Mutational analysis of a minibinder against a DUF2283 domain-containing protein

The target was a DUF2283 domain-containing protein, possibly a single domain of it.

Target sequence: MAEVAELSKVVRTLPALVSALGQNQIFLHYDDEADILYINFNDTPVEADDSELTDDDLIIRYLSGKIVGITMLNARGKSN

Starting binder sequence: GRITMRLDFSRMSEEDLVELFRRAARAVGEEFVEEIRGFEAVVEGEEEPDPEELARLLARLLRLLALALERILRRQ

Here is the predicted structure of the unmutated complex.
């Protein structure tokens, strides 16, 4: 079972991680038919000037070196 | 089906976020707890991760939340 102390520690880390990326909120969209998780930081998606596919199936979108979006492929499949 | 969520840290207190994750953990069970412990170990092991490492940690946390919410909806 999850302990409150463990959850509090993770939850305190989340805003710090978002702030370290220069962002202050998250818009999360999961498409369970495609198994794709879309993570954005603005209500309207920011136009990116570069992108990178990582070896763990993340597409990281950049604008002028700042991360502006993350797309996770195979989101559920990673837990098999 | 589609799941959407907005996490606005100017409107959500730490207590709100803890309660959200607690509900998710109850819906998923020990798998969720084990994944959180793995992420905590990685975070404590690195002091100055670069932006790509921060993005990976963030994505792992949000994946857990999305899977938990999806399991809640499927169990209804």
């Amino acid at each position: 079972m999850a302990e409150v102390a463990e959850l509090s520690k993770v939850v305190r880390t989340l805003p710090a991680l978002v702030s370290a990326l220069g962002q202050n909120q998250i818009f999360l969209h999961y498409d369970d038919e495609a198994d794709i998780l879309y993570i954005n930081f603005n209500d309207t998606p920011v136009e990116a000037d570069d992108s990178e596919l990582t070896d763990d199936d993340l597409i990281i979108r950049y604008l002028s070196g700042k991360i502006v979006g993350i797309t996770m492929l195979n989101a559920r499949g990673k837990s098999n | 089906g589609r799941i959407t969520m907005r996490l606005d840290f100017s409107r959500m207190s730490e207590e709100d976020l803890v309660e959200l994750f607690r509900r998710a953990a109850r819906a998923v069970g020990e798998e969720f707890v084990e994944e959180i412990r793995g992420f905590e170990a990685v975070v404590e092991g690195e002091e100055e991760p670069d932006p790509e490492e921060l993005a990976r940690l963030l994505a792992r946390l949000l994946r857990l939340l999305a899977l938990a919410l999806e399991r809640i909806l499927r169990r209804q």

All structures and binding effects described here were computed, not measured.

1. The first variant combined E44Q in binder helix 2 with A55E in helix 3. E44 had formed a salt bridge with target K9, and A55 had rested against target I70. Were these mutations adopted, the target was predicted to be held far more weakly, so the starting design remained the running best. Q44 lost the salt bridge, while E55 lay against target I60 and I67. A carboxylate among hydrophobic side chains was probably costly, although its effect could not be separated from that of E44Q.

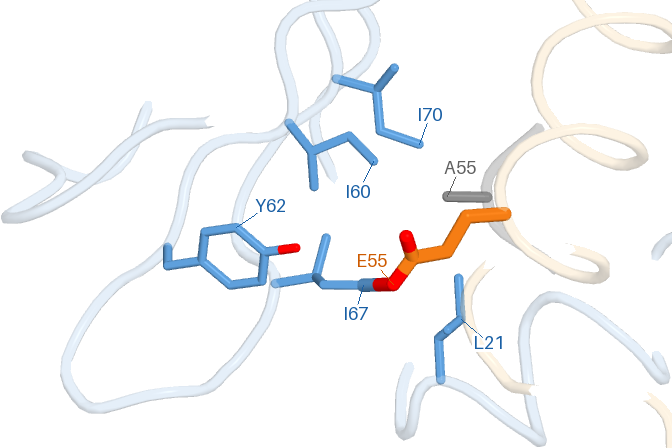
Binder mutation A55E near target I60, I67 and I70, with the old side chain in gray, the new one in orange and target residues in blue. In every panel, a dashed line is a polar contact in that particular model; some don't hold up in repeat predictions, and the text doesn't count them.

2. G1N and F9I altered the loops flanking the binder's strand. G1 had hydrogen-bonded to target D32, and F9 had nestled among target L14, P15, V18, Q25 and I26. Binding was modelled for the pair, which weakened it. N1 only grazed target E33, I9 retained just target L14 and I26, and the strand lost backbone hydrogen bonds to target L28 and Y30. Loosening its ends may have disturbed its pairing with the target.

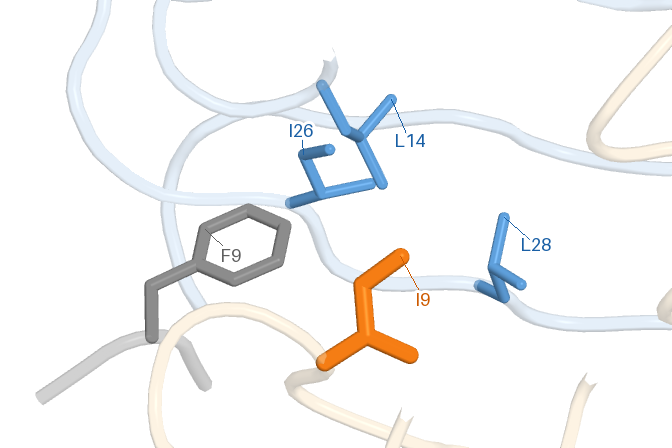
F9I beside target L14, I26 and L28, with the old binder superimposed on the new pose.

3. R37P replaced a helix 2 arginine paired with target E6, and L67E a helix 3 leucine lying against target R76. For this variant, predicted affinity declined sharply. No reliable pose emerged, so contacts could not explain the result. Proline lacks the amide hydrogen needed within a helix and may have distorted helix 2.

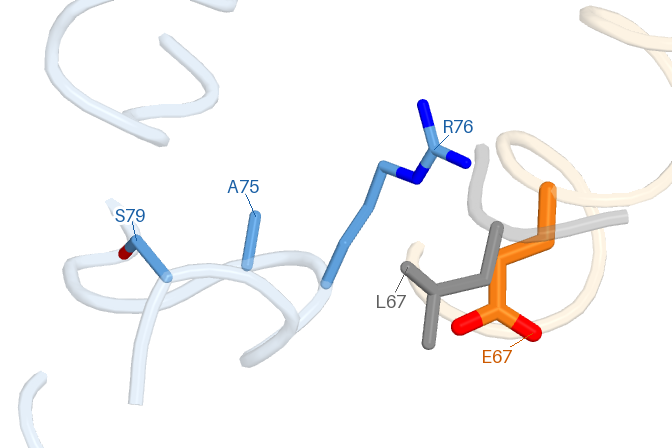
L67E shown with target A75, R76 and S79.

4. L17M and F21L both fell in binder helix 1, where each original residue had touched target V11 and F21 had also reached target L14. In silico, affinity declined relative to the running best. M17 kept its contact, whereas binder L21 met target V10 and V11 but no longer L14. The smaller side chain may have covered this hydrophobic surface less fully.

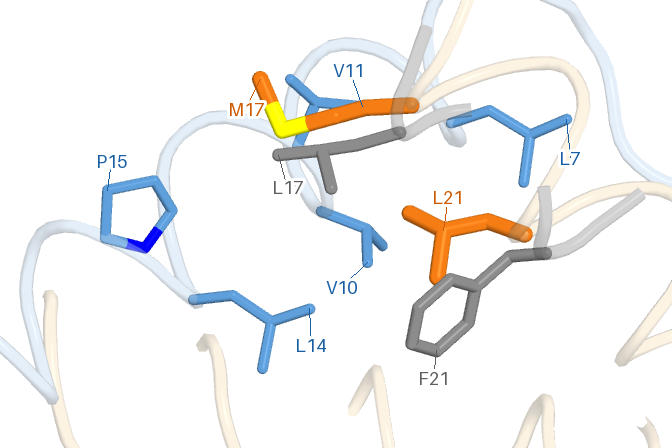
F21L and L17M facing target V10, V11 and L14.

5. E40L in helix 2 was paired with P51R in helix 3. E40 had contacted target V10, and P51 had only skimmed target L21 and I67. When binding was examined, the prediction was a gain over the running best, and both mutations were carried forward. L40 lay across target E6, K9 and V10, while R51 reached target Y62 and I67 and hydrogen-bonded to the backbone of target G65. Better nonpolar packing, the arginine's longer reach or both could have accounted for the gain.

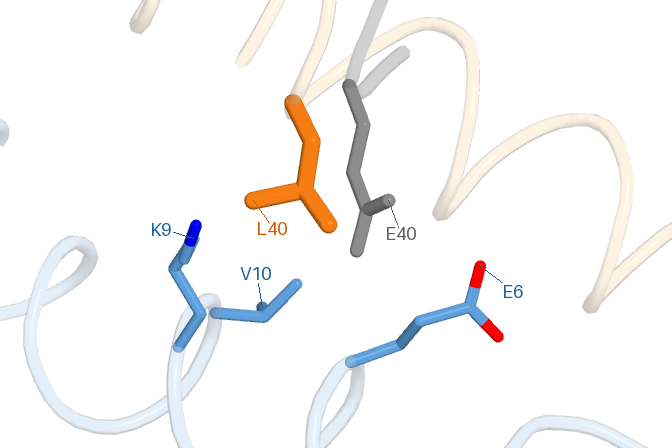
E40L alongside target E6, K9 and V10.

6. E31R and R63A changed helices 2 and 3. E31 had hydrogen-bonded to target S79, while R63 had lain along target M72, A75 and K78, bonding to S79 and the A75 backbone. With these mutations, the binder was expected to hold the target far less tightly. R31 found the target's S79 backbone and N80, but A63 retained only target M72. Losing the arginine's packing and hydrogen bonds was a plausible cause, though the charge reversal at position 31 may have contributed.

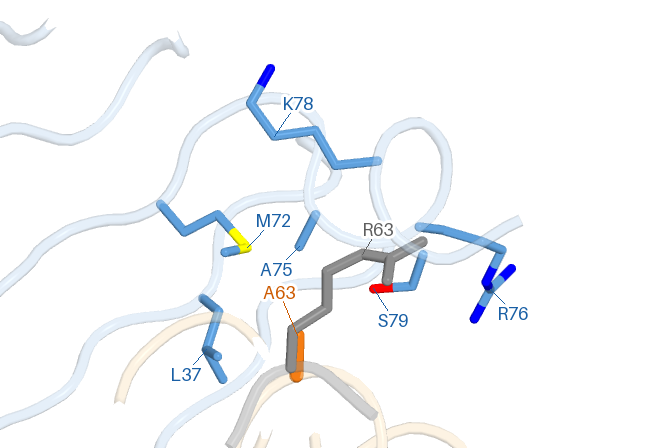
R63A near target M72, A75, K78 and S79.

7. R2S in the N-terminal loop accompanied V18L in helix 1. Binder R2 had scarcely reached target Y30 and D31, and binder V18 had contacted target L7 and V11. Binding was computed for the pair, which strengthened it, and this variant became the running best. S2 remained peripheral, L18 rested on target L7 alone, and binder I3 lost its packing against target Y30. These contacts did not explain the improvement.

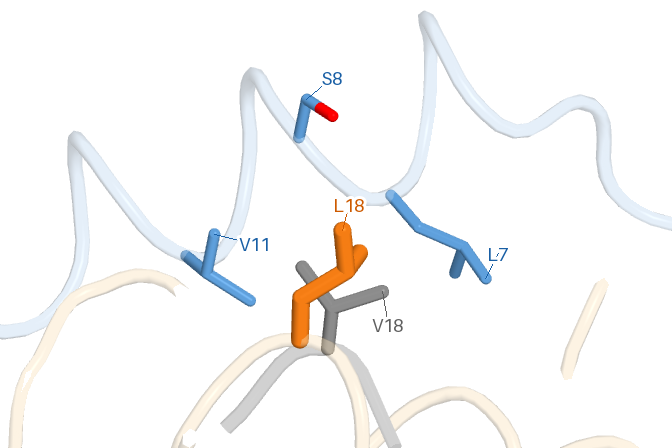
V18L opposite target L7, S8 and V11.

8. V33I and I36V exchanged similar side chains in helix 2. V33 had touched target M1 and A2, and I36 target L7 and V10. For this variant, predicted affinity held steady, and the running best was retained. I33 met target E3 and L7, while V36 kept the earlier partners and added target E6. This surface apparently accommodated either arrangement of branched hydrophobic residues.

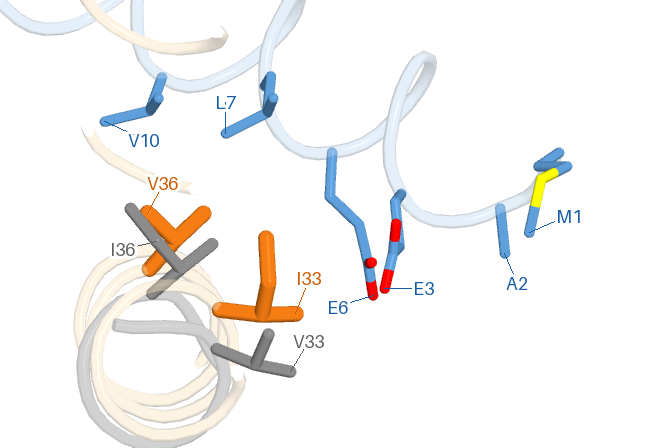
I36V and V33I along target E3, E6, L7 and V10.

9. E44Y and E70N removed acidic residues from helices 2 and 3. E44 had paired with target K9, and E70 with target R76 while lying near the like-charged target D32. Computed affinity was on par with the running best, and neither mutation was kept. Both salt bridges vanished, with Y44 making only glancing contact and N70 lying against target Y30. The bridges may have contributed little, or relief of repulsion may have offset their loss.

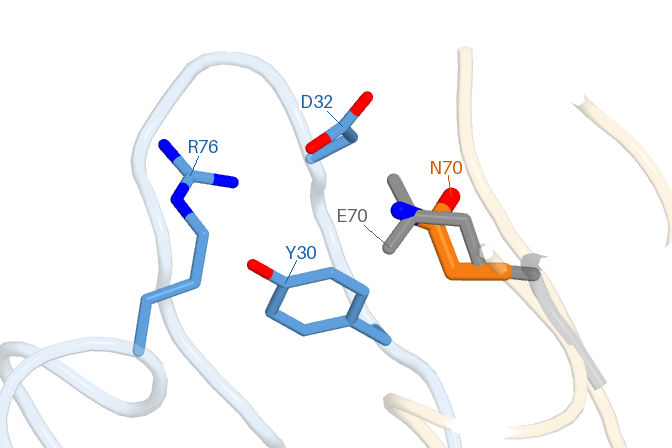
E70N near target Y30, D32 and R76.

10. L18V restored the original helix 1 valine, alongside A55N in helix 3. L18 had contacted target L7, and A55 target I60 and I70. The predicted result for binding was a large loss relative to the running best. Binder V18 touched target L7 and V11, N55 made only marginal contacts, and binder R51 lost its packing against target I67. As in variant 1, a larger polar residue seemed ill suited to position 55, although the reversion may also have mattered.

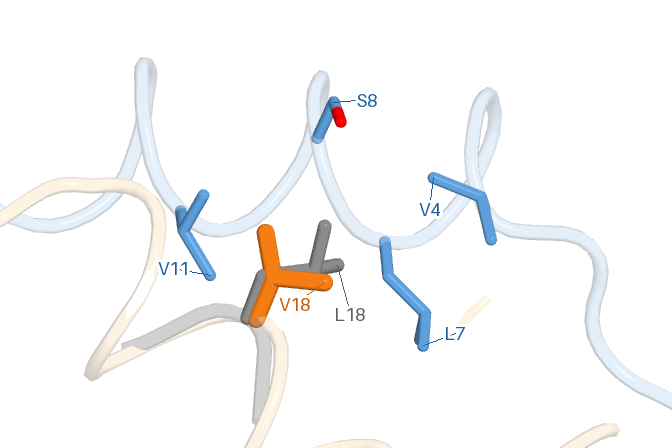
L18V opposite target V4, L7, S8 and V11.

11. L7I in the strand was combined with R37T in helix 2. Binder L7 had both packed against and backbone-bonded to target I26, and R37 had formed a salt bridge with target E6. Were both adopted, the target was predicted to be held about equally tightly, so the running best stood. I7 kept only the backbone bond, and T37 lost the salt bridge. That bridge thus appeared dispensable, suggesting that variant 3 had suffered instead from the proline itself or from L67E.

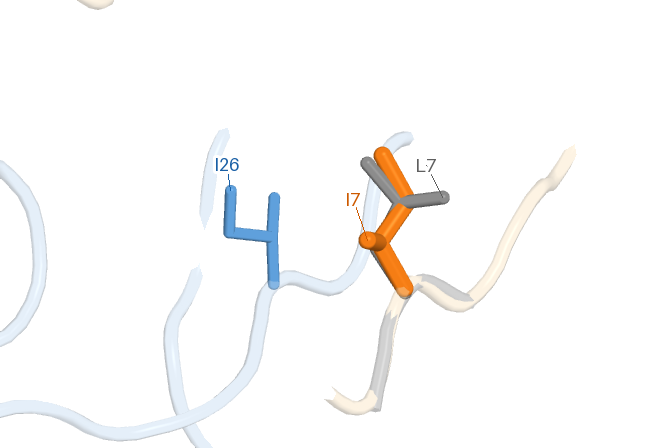
L7I beside target I26.

12. T4S and L54A shortened side chains in the strand and helix 3. T4 had rested against target H29, and L54 against target L17 and L21. Binding was modelled for these mutations, which helped it, and both were carried forward. S4 hydrogen-bonded to target H29, as did the backbone of binder I3, while A54 retained target L21. The added hydrogen bonds may have outweighed the contacts lost, but neither mutation was tested alone.

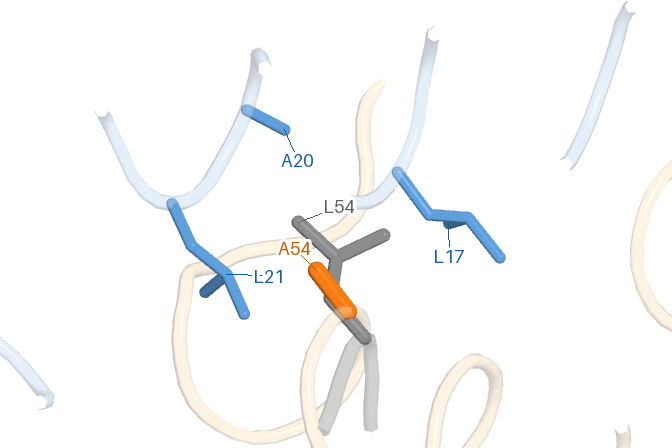
L54A facing target L17, A20 and L21.

13. L7I was tried again, now with R51W in helix 3. Binder L7 had engaged target I26, while R51 had touched target I67 and bonded to the target's G65 backbone. For this variant, predicted affinity declined. I7 again kept only its backbone bond, and in an altered pose W51 lay against target T13, A16, L17 and A20. Since L7I had been tolerated in variant 11, replacing the arginine was the likelier cause.

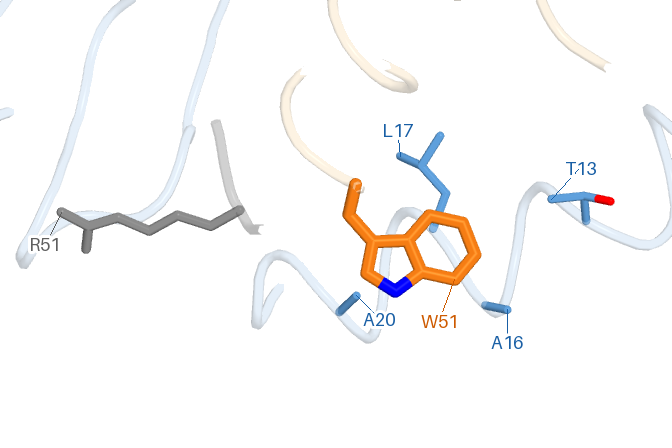
R51W near target T13, A16, L17 and A20, with the old binder superimposed on the new pose.

14. G1S and I3F modified the binder's N-terminus and the start of its strand. Through their backbones, G1 had bonded to target D32, and I3 to target H29 and Y30. In silico, affinity roughly matched that of the running best, which was retained. S1 touched target E33 instead, while F3 preserved the backbone bonds and added packing against target Y30. The aromatic contact apparently offered little, or was balanced by the lost terminal bond.

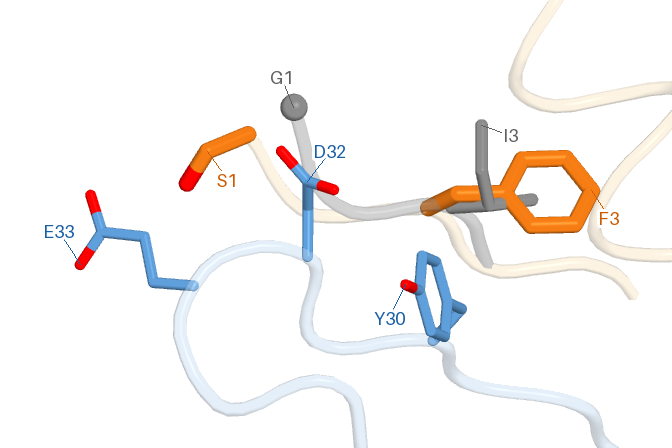
I3F and G1S beside target Y30, D32 and E33.

15. R6S in the strand was paired with L40Y in helix 2. R6 had hydrogen-bonded to target Q25 and lain on target F27, and L40 had covered target E6, K9 and V10. Examination of binding gave a predicted loss against the running best. S6 kept only target F27. Y40 formed hydrogen bonds with target K9, V10 and T13, but binder F39 and V43 lost packing against that same helix. The bulky ring may have displaced its neighbours, and the missing bond to target Q25 may have added to the cost.

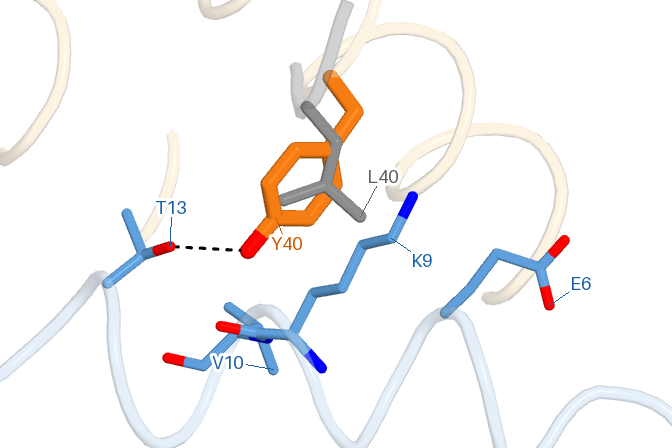
L40Y alongside target E6, K9, V10 and T13.

16. L7R in the strand accompanied E52A in helix 3. Binder L7 had lain against target I26, whereas E52 had only brushed target Y62 and I67. With these mutations, a far weaker hold on the target was predicted. R7 kept the backbone bond to target I26 without the packing, binder I3, R6 and F9 lost hydrogen bonds, and A52 stayed peripheral. Isoleucine had lost the same packing with little consequence in variant 11, so a long, charged side chain at this hydrophobic site was the more probable problem.

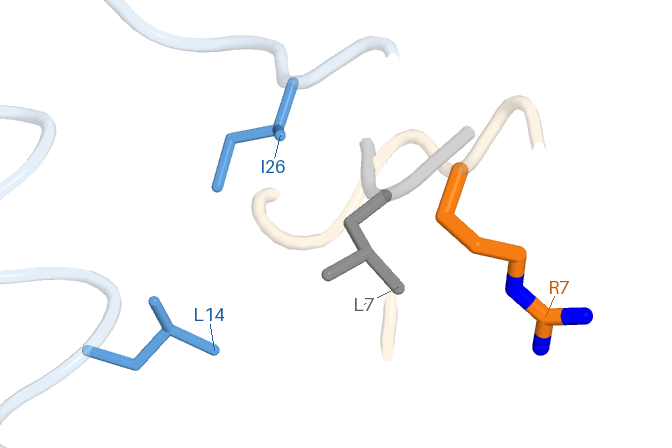
L7R near target L14 and I26.

17. F9I in the loop after the strand was combined with R63I in helix 3. F9 had sat among target L14, P15, V18, Q25 and I26, and R63 had touched target M72 and bonded to the target's A75 backbone. Binding was computed for the pair, which hurt it greatly. I9 kept most of those partners, and I63 gained nonpolar contacts, including target Y30 and L37, but lost the hydrogen bond. Together with variants 2 and 6, this suggested roles for the aromatic ring and the arginine, though neither was isolated.

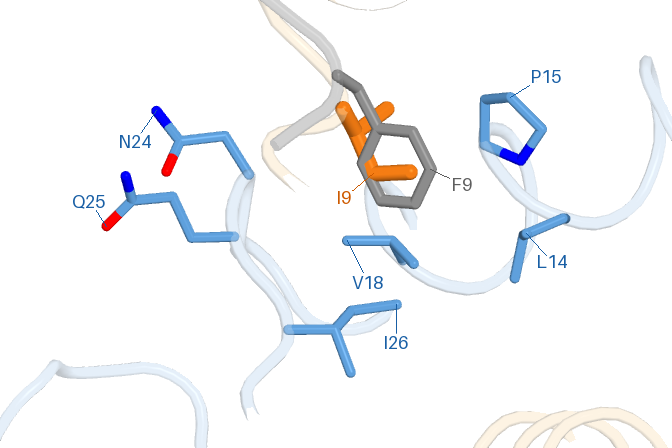
F9I among target L14, P15, V18, N24 and I26.

The best design overall was variant 12, which carried R2S, T4S, V18L, E40L, P51R and L54A. It was predicted to bind far better than the starting design, and its interface was modelled with confidence.

Final binder sequence: GSISMRLDFSRMSEEDLLELFRRAARAVGEEFVEEIRGFLAVVEGEEEPDREEAARLLARLLRLLALALERILRRQ

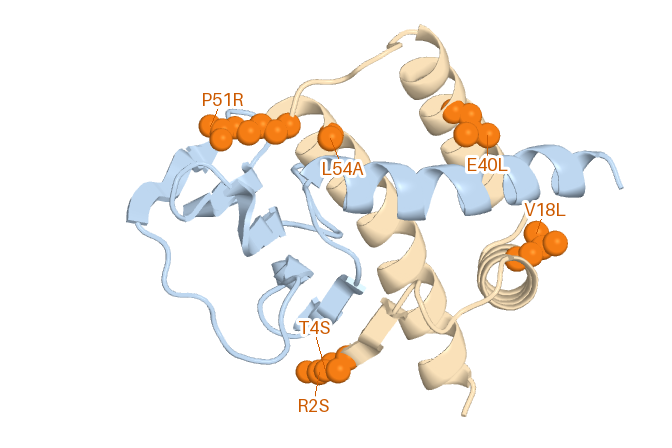
The final complex, with the target in pale blue, the binder in pale orange and side chains that differ from the start as orange spheres.

Overall, the predictions favored a binder that paired its strand, through the backbones of residues 3, 5 and 7, with target Y30, L28 and I26, and covered the adjoining hydrophobic surface with its helices. Binder L58, L61 and L62 lay on that surface but were never varied. The favored side chains were aromatic at binder positions 9 and 21, aliphatic at 7, 33 and 36, leucine at 18 and 40, and small at 54 and 55. Serine at 4 supplied a hydrogen bond to target H29, and arginines at 51 and 63 reached the target backbone. Because the mutations came in pairs, these individual preferences remained inferences.

The predictions disfavored variants with larger polar residues at binder position 55, arginine at 7, tyrosine at 40, replacement of the arginine at 51 or 63, or proline at 37 together with glutamate at 67. Salt bridges from positions 37, 44 and 70 appeared more expendable than well-fitted hydrophobic packing and hydrogen bonds to the target backbone.